The site on this Pseudomonas fimbrial protein poses a mixed chemical problem. Exposed strand edges need backbone hydrogen-bond partners, the hydrophobic groove between them needs nonpolar side chains, and the neighboring loops offer both polar and apolar surface.

Target sequence: MSGVILAPAPCIVNGNNTLTVPFGSNLVAAQIDGVNYRKQVPYTVTCGPQPTNDMTIELQGGGASFDRALLMTSKSNLGIKFLVGGAAWSLNSPVNFTYPTLPQMEAVLVAKPGSTLAGGAFSASATIVISLR

The starting design is an 88-residue minibinder whose first strand lies along that groove.

Starting sequence: DNNNKGPGPNGNEIVLTMRFRHRPAYLEYDPDDLTERQIRRIVRRYRREGRRDGYRVRLHDVVRDRRTGIITLILIYRQLDPDEDDDQ

Predicted structure:
């Protein structure tokens, strides 16, 4: 082991729990347009003493084949657009914030242009990474 | 009771895993002999050792306590993903 003593991680994200964002049953494919199926993502961050409150938030996950900025789902023609602070937010693209003011996060369903979505449910997963700057 | 299996087939949801990636370190030194060159040497050693332990290390700040004169080097340890360590 090195000769350094690391301090405990200063922040706990979402109480160390996963966060589930449900879109409900009976999605109407014609209404998947980047407007109608839009949800708040109510994450929390609680920090104790730390060397800086200048932080980043980043969404890590697999990109949709038709648009790599979108999070992929189990449906190849369906992706998920995220917004942070009201602005479009690409995968693997850190955004700055200053604790304790957390940026608003939203997720919205997006269909591949010109495609027909098959019926059935979708699933998706990703990791939200919060870091010190 | 023991029917608590994973989520049923509710579908149409995003599951987000939450992660915080950094840990600080606070290295205290006596005040009178620490030069910028010595700080660079110290930081280089800790960066090398941290890399062996799966961390990327950076010097965030150098702070002097006005009352005691003690100098604290504040290092930020970023946990590396396995893929980051495999690059040639």
């Amino acid at each position: 082991m090195s000769g350094v003593i690391l301090a405990p991680a200063p922040c706990i994200v979402n109480g160390n729990n996963t966060l589930t964002v449900p879109f409900g049953s009976n999605l109407v494919a014609a209404q998947i347009d980047g407007v109608n199926y839009r949800k708040q993502v109510p994450y929390t961050v609680t920090c104790g003493p730390q060397p800086t409150n200048d932080m980043t938030i980043e969404l890590q996950g697999g990109g949709a084949s038709f648009d790599r900025a979108l999070l992929m789902t189990s449906k190849s023609n369906l992706g998920i657009k995220f917004l942070v602070g009201g602005a479009a937010w690409s995968l693997n693209s850190p955004v700055n914030f200053t604790y304790p003011t957390l940026p608003q996060m939203e997720a919205v369903l997006v269909a591949k242009p010109g495609s027909t979505l098959a019926g059935g449910a979708f699933s998706a997963s990703a990791t939200i990474v919060i870091s010190l700057r | 009771d023991n029917n608590n299996k994973g989520p049923g087939p509710n579908g149409n949801e995003i599951v987000l895993t939450m992660r915080f990636r950094h840990r600080p370190a606070y290295l205290e030194y006596d005040p009178d002999d620490l030069t910028e060159r010595q700080i660079r040497r110290i930081v280089r050693r800790y960066r090398r050792e941290g890399r062996r332990d799966g961390y990327r290390v950076r010097l965030h700040d150098v702070v002097r306590d006005r009352r005691t004169g003690i100098i604290t080097l504040i290092l930020i340890y970023r946990q590396l993903d396995p893929d980051e360590d495999d690059d040639q």

Every structure and outcome here is a prediction drawn from a modeled interface, not a measurement.

## Variant 1: P24Y

P24Y, in the binder's second strand, ranks better than the start. Proline touches target A7 and P51. Tyrosine keeps the backbone hydrogen bond with A7, lies against target P10, Q50, P51 and L132, and hydrogen-bonds to Q50. Its larger ring and polar tip probably bridge these segments well enough to outweigh the hydrogen bonds that binder R23 loses to target L6 and A7. This becomes the working design.

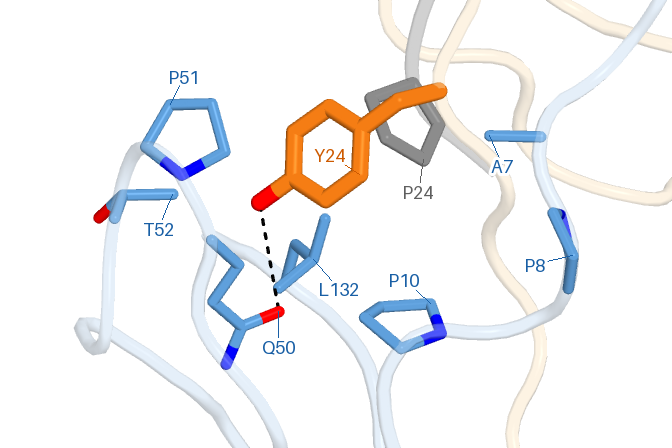
P24Y near target A7, P10, Q50, P51 and L132, with the old side chain gray, the new one orange and target residues blue. Only one of the repeated predictions is pictured each time, with dashes for its possible hydrogen bonds; the description keeps to bonds found in a majority of the models.

## Variant 2: I14M

I14M, in the first strand, ranks lower than the working design and is dropped. Isoleucine sits in a hydrophobic pocket of target V21, F23, I80, F82 and A124. Methionine reaches target L71 but gives up F23. The branched, less flexible isoleucine may fit the pocket and support the strand better.

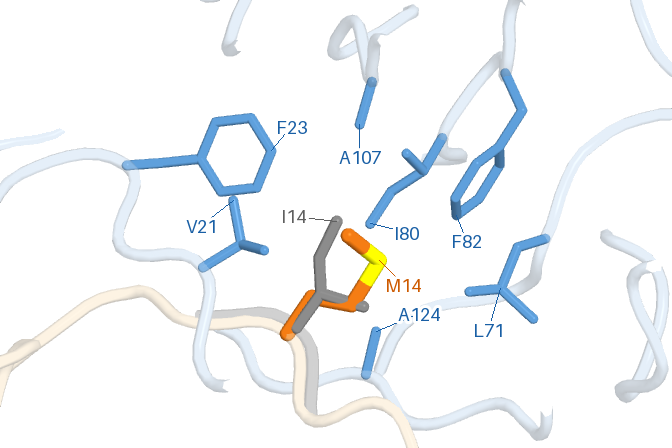
I14M among target V21, F23, L71, I80, F82 and A124.

## Variant 3: Y77I

In the fourth strand, Y77I is predicted to diminish binding. Tyrosine covers target V4 and L6, whereas isoleucine only grazes V4, and binder R23 also loses touch with L6. The shorter side chain seems unable to span this apolar stretch near the target's N-terminus. Y77 stays.

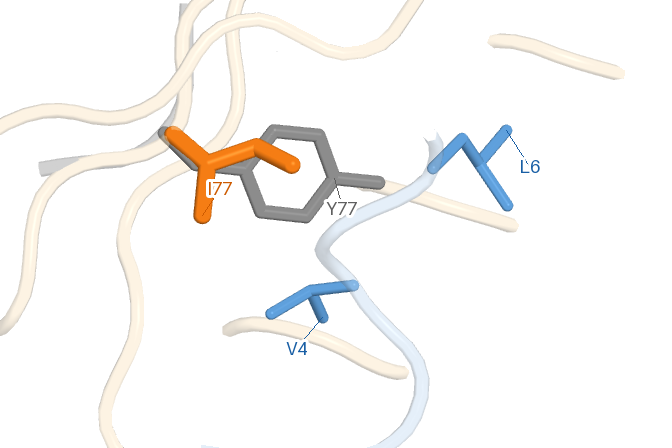
Y77I beside target V4 and L6.

## Variant 4: H60R

H60R, in the third strand, ranks about the same. Contact shifts from target T52 to its neighbor P51. Elsewhere, binder R21 gains target S131, while binder Y26 loses P51 and binder R58 loses its hydrogen bond to target R133. These exchanges may roughly cancel, and the substitution is not carried forward.

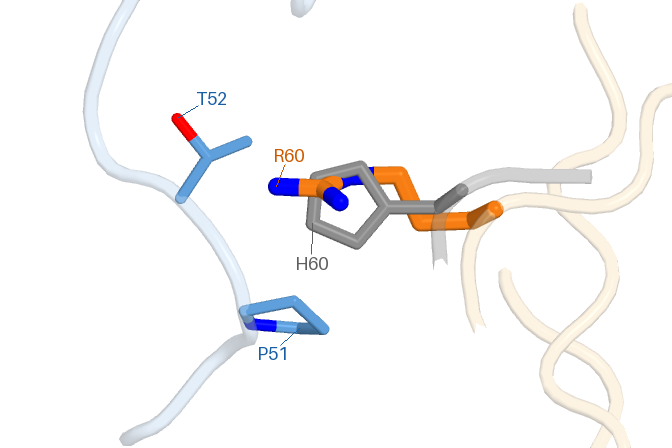
H60R beside target P51 and T52.

## Variant 5: N12Q

N12Q, in the loop before the first strand, ranks worse. Asparagine hydrogen-bonds to the backbone of target G24 and F122. Glutamine loses those bonds, along with the main-chain pairing to F122 and contact with target A121. The extra methylene probably carries the same amide past its partners, so N12 is retained.

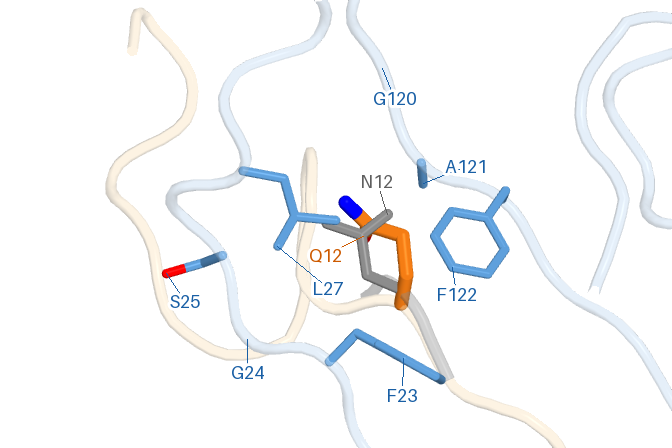
N12Q near target F23, G24, L27, A121 and F122.

## Variant 6: R19N

The first-strand substitution R19N is predicted to be damaging. Backbone pairing with target I128 and I130 survives, but asparagine loses arginine's contact with target T127. Shorter reach and a weaker preference for strand geometry could both contribute. The working design keeps R19.

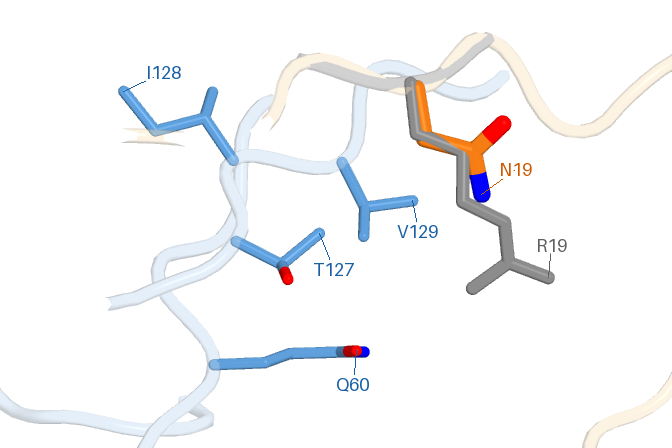
R19N near target Q60, T127, I128 and V129.

## Variant 7: A25L

With A25L in the second strand, the design ranks lower. Alanine lightly brushes target V4, I5 and L6, and leucine, despite its size, only skims I5. The added bulk apparently finds no pocket, though such faint contacts explain little. A25 stays.

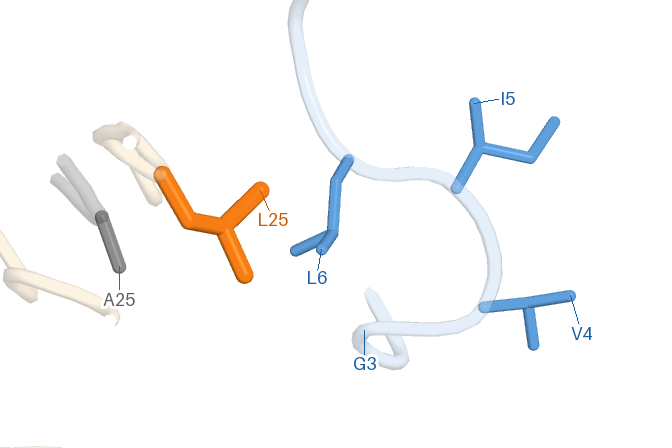
A25L alongside target V4, I5 and L6.

## Variant 8: M18P

M18P, in the first strand, is predicted to boost binding. Methionine contacts target V13, N14, Y43 and I128. Proline keeps V13 and settles against target loop residues N16 and N17, while binder Y24 gains a hydrogen bond to the backbone of target T52.

Proline often disrupts strands because it has no backbone NH. Here the flanking binder residues T17 and R19 do the pairing, so the ring may be free to fix a local shape that suits the loop. M18P joins P24Y in the working design.

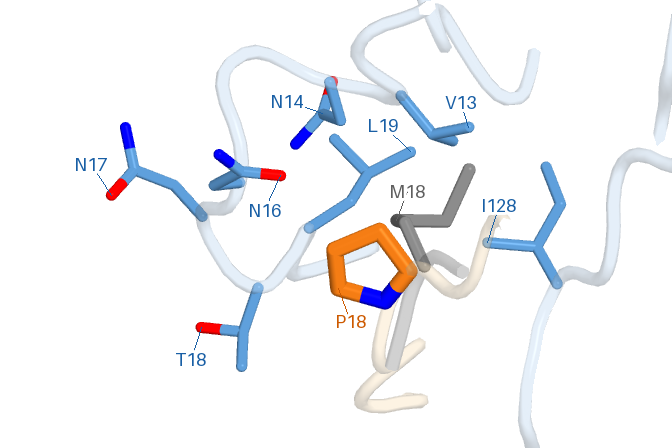
M18P near target V13, N14, N16, N17 and I128.

## Variant 9: R23L

R23L, in the second strand, ranks far worse and is discarded. Arginine lies along target L6 and A9, while leucine makes no lasting contact. Binder Y24, Y26 and Y46 also lose their respective interactions with target T52, P51 and V4. Arginine may help seat this whole region in a way that hydrophobicity alone cannot.

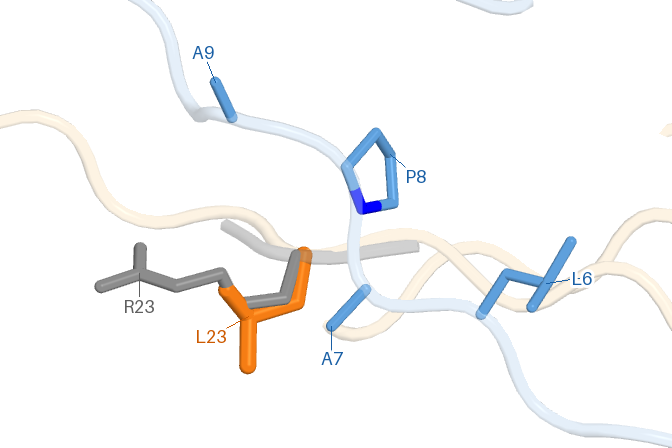
R23L beside target L6, A7, P8 and A9.

## Variant 10: K5M

K5M, in the binder's N-terminal loop, is predicted to be tolerated, with essentially no change in rank. Neither side chain engages the target consistently, which probably explains why removing the charge matters so little. The working design keeps K5.

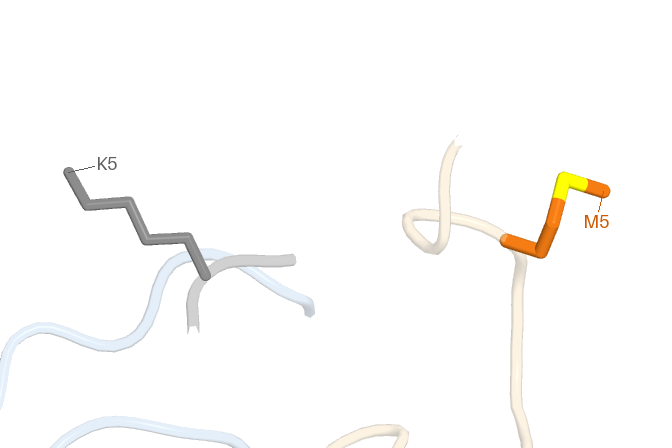
K5M, with the old binder laid onto the new pose and no target residue close enough to draw.

## Variant 11: T17S

In the first strand, T17S ranks worse. Both residues pair with the backbone of target A126 and I128, and the only contact lost is the distant hydrogen bond from binder Y24 to target T52. Local contacts do not explain the result, though threonine's branching may steady the strand. T17 is retained.

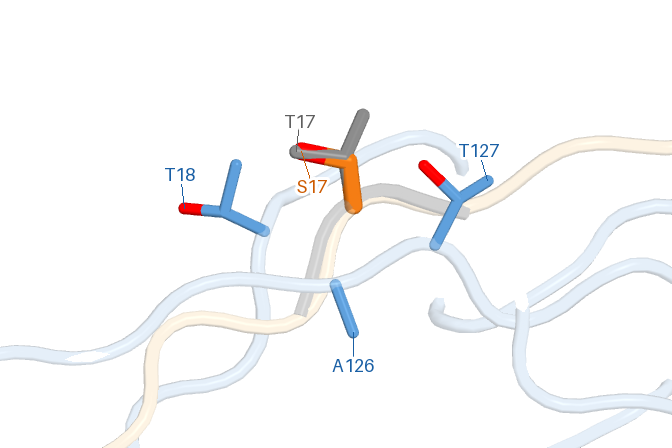
T17S near target T18, A126 and T127.

## Variant 12: I74V

I74V, in the fourth strand, ranks level with the working design. Valine touches target P51 just as isoleucine does, suggesting that the extra carbon adds little here. The substitution is not adopted.

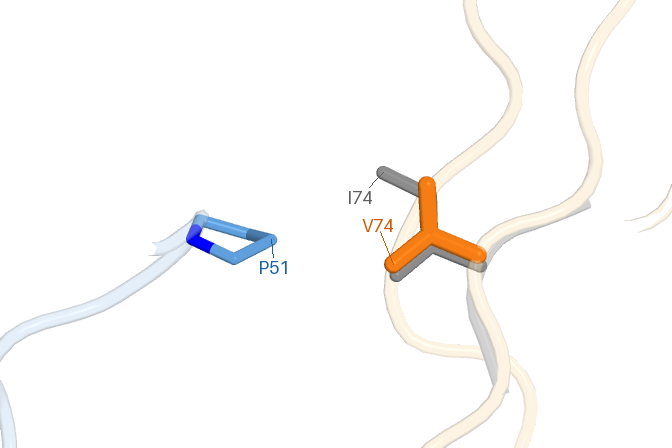
I74V beside target P51.

## Variant 13: R23F

The second-strand substitution R23F is predicted to be severely damaging. Phenylalanine gives up target L6 and A9 for a glancing contact with A7. Next door, binder Y24 loses target P10 and its hydrogen bonds to Q50 and T52. A rigid ring seems unable to follow arginine's path and may unsettle its neighbor. R23 stays.

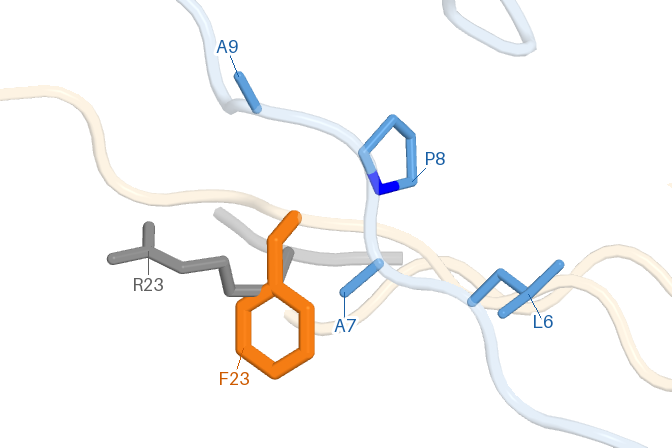
R23F beside target L6, A7, P8 and A9.

## Variant 14: R58N

R58N, in the third strand, ranks lower and is set aside. Arginine hydrogen-bonds to the backbone of the target's last residue, R133, which asparagine is probably too short to reach. Binder Y24 also loses its hold on target Q50 and T52. New contacts from binder D53 to target M1 and binder H60 to target P51 apparently do not compensate.

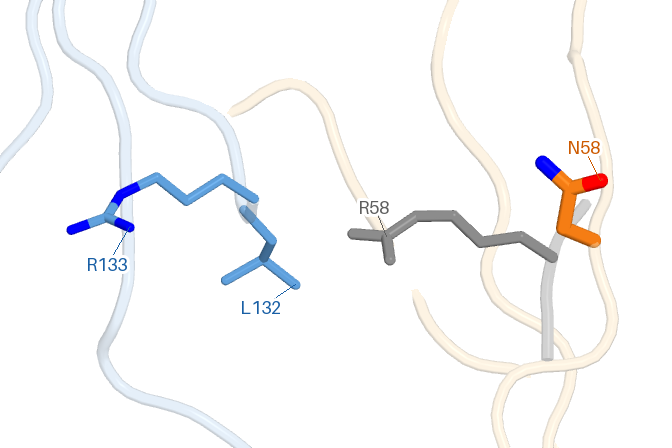
R58N near target L132 and R133.

## Variant 15: R23K

R23K, in the second strand, is predicted to diminish binding. Lysine keeps the charge but not the contacts with target L6 and A9, and binder Y24, Y26 and Y46 lose the same interactions as with leucine. The penalty is smaller than for leucine or phenylalanine, so positive charge may help, with arginine's length and flat guanidinium group adding something more. R23 is kept.

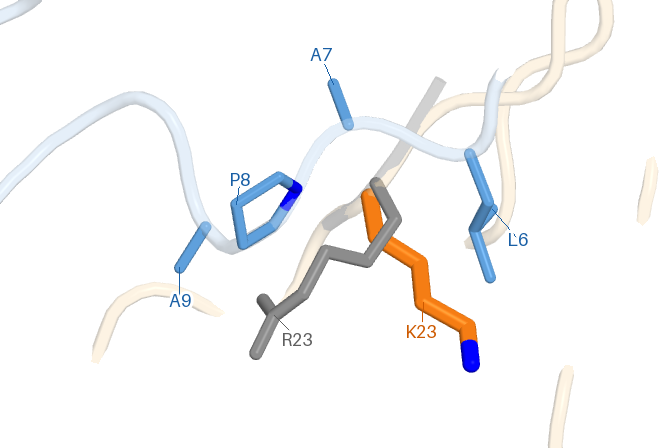
R23K beside target L6, A7, P8 and A9.

## Variant 16: H22N

H22N, in the second strand, is predicted to be advantageous. Both residues rest against target S131 and L132 and hydrogen-bond to the L132 backbone, so the contacts do not explain the gain. The compact amide may make that bond with better geometry. H22N enters the working design alongside M18P and P24Y.

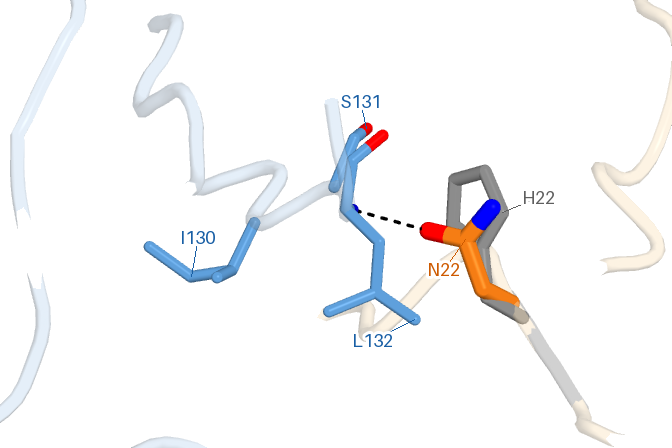
H22N near target I130, S131 and L132.

## Variant 17: N22Y

At the same position, N22Y ranks far lower. Tyrosine still touches target S131 and L132 but loses the hydrogen bond that both histidine and asparagine make. Binder F20 also loses L132, though it gains target A9. The site seems to need a compact donor close to the target backbone, and N22 remains.

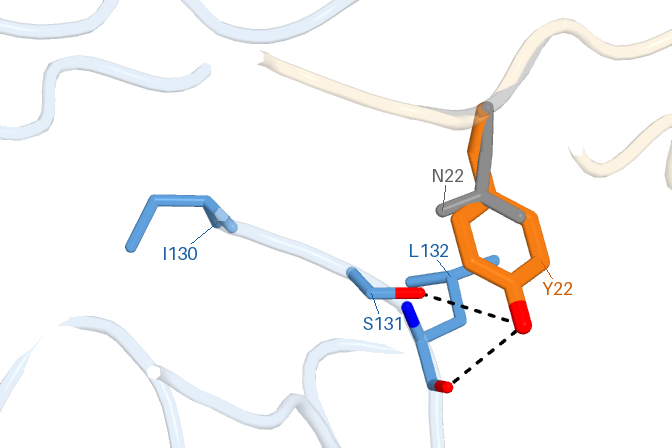
N22Y near target I130, S131 and L132.

## Variant 18: R19L

R19L, in the first strand, is predicted to diminish binding sharply. Leucine preserves the contacts with target T127 and V129 and the backbone pairing with I128 and I130. Only the bond from binder Y24 to target T52 disappears, which hardly explains so large a drop. Since asparagine also ranks worse here, arginine's charge or long polar reach may matter. R19 stays.

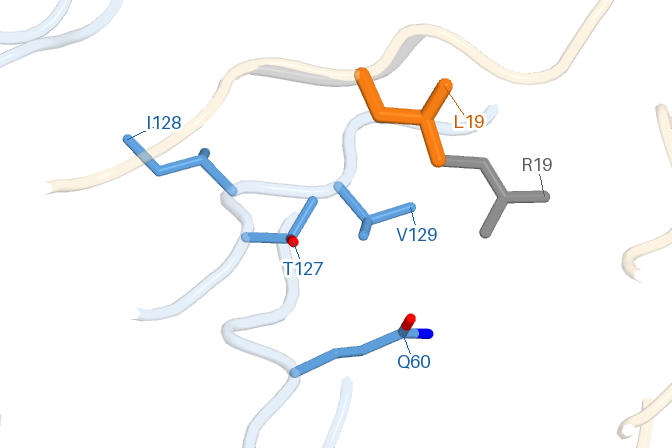
R19L near target Q60, T127, I128 and V129.

## Variant 19: P18V

With P18V in the first strand, the design ranks worse. Valine keeps target V13 and N16 but loses N17, and binder Y24 loses target L132 and its hydrogen bonds to Q50 and T52. Gains elsewhere, including a hydrogen bond from binder T17 to target T127, appear insufficient. Proline outranks both valine and methionine, consistent with a benefit from its constrained backbone, and is retained.

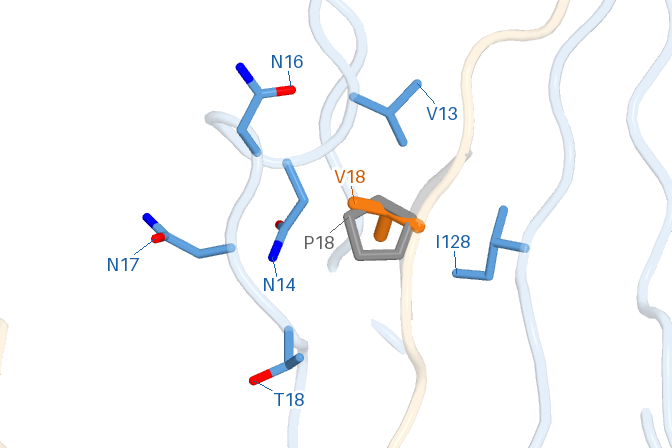
P18V near target V13, N16 and N17.

## The resulting design

The best design overall is M18P/H22N/P24Y. It ranks far higher than the start, and its interface is predicted with confidence.

Final sequence: DNNNKGPGPNGNEIVLTPRFRNRYAYLEYDPDDLTERQIRRIVRRYRREGRRDGYRVRLHDVVRDRRTGIITLILIYRQLDPDEDDDQ

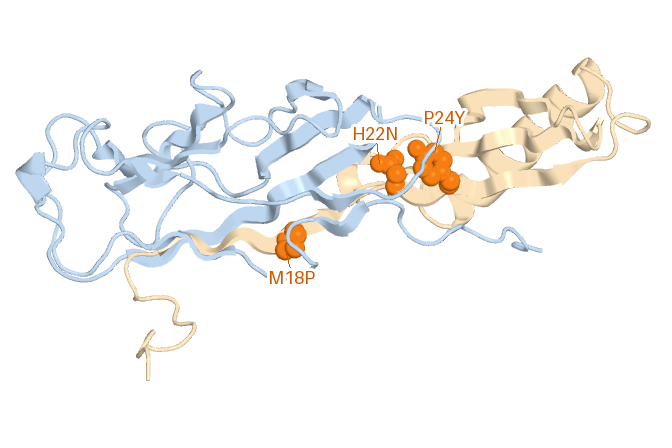
The final complex, with the target pale blue, the binder pale orange and the M18P/H22N/P24Y side chains as orange spheres.

## What this target wants

The predictions favor a binder strand that pairs with target L19 to F23 on one side and F122 to I130 on the other, with hydrophobic binder I14, L16 and F20 filling the groove. In and beside that strand, they favor a short amide at 12, branched residues at 14 and 17, proline at 18 and arginine at 19.

Beyond it, the preferred binder has asparagine at 22 for the backbone of target L132, arginine at 23 along target L6 and A9, and tyrosine at 24 bridging target P10, the Q50 to T52 loop and L132. Binder Y77 supplies aromatic cover for target V4 and L6, and binder R58 has the reach to bond to target R133.

The largest predicted penalties come from hydrophobic replacements for binder R19 or R23 and from tyrosine at 22. Bulk at 25 is also disfavored, as are the seemingly conservative N12Q, I14M, T17S and R23K. Binder positions 5, 60 and 74 tolerate the substitutions tried, so the predictions favor varying those while preserving side-chain length, shape and charge along the central interface.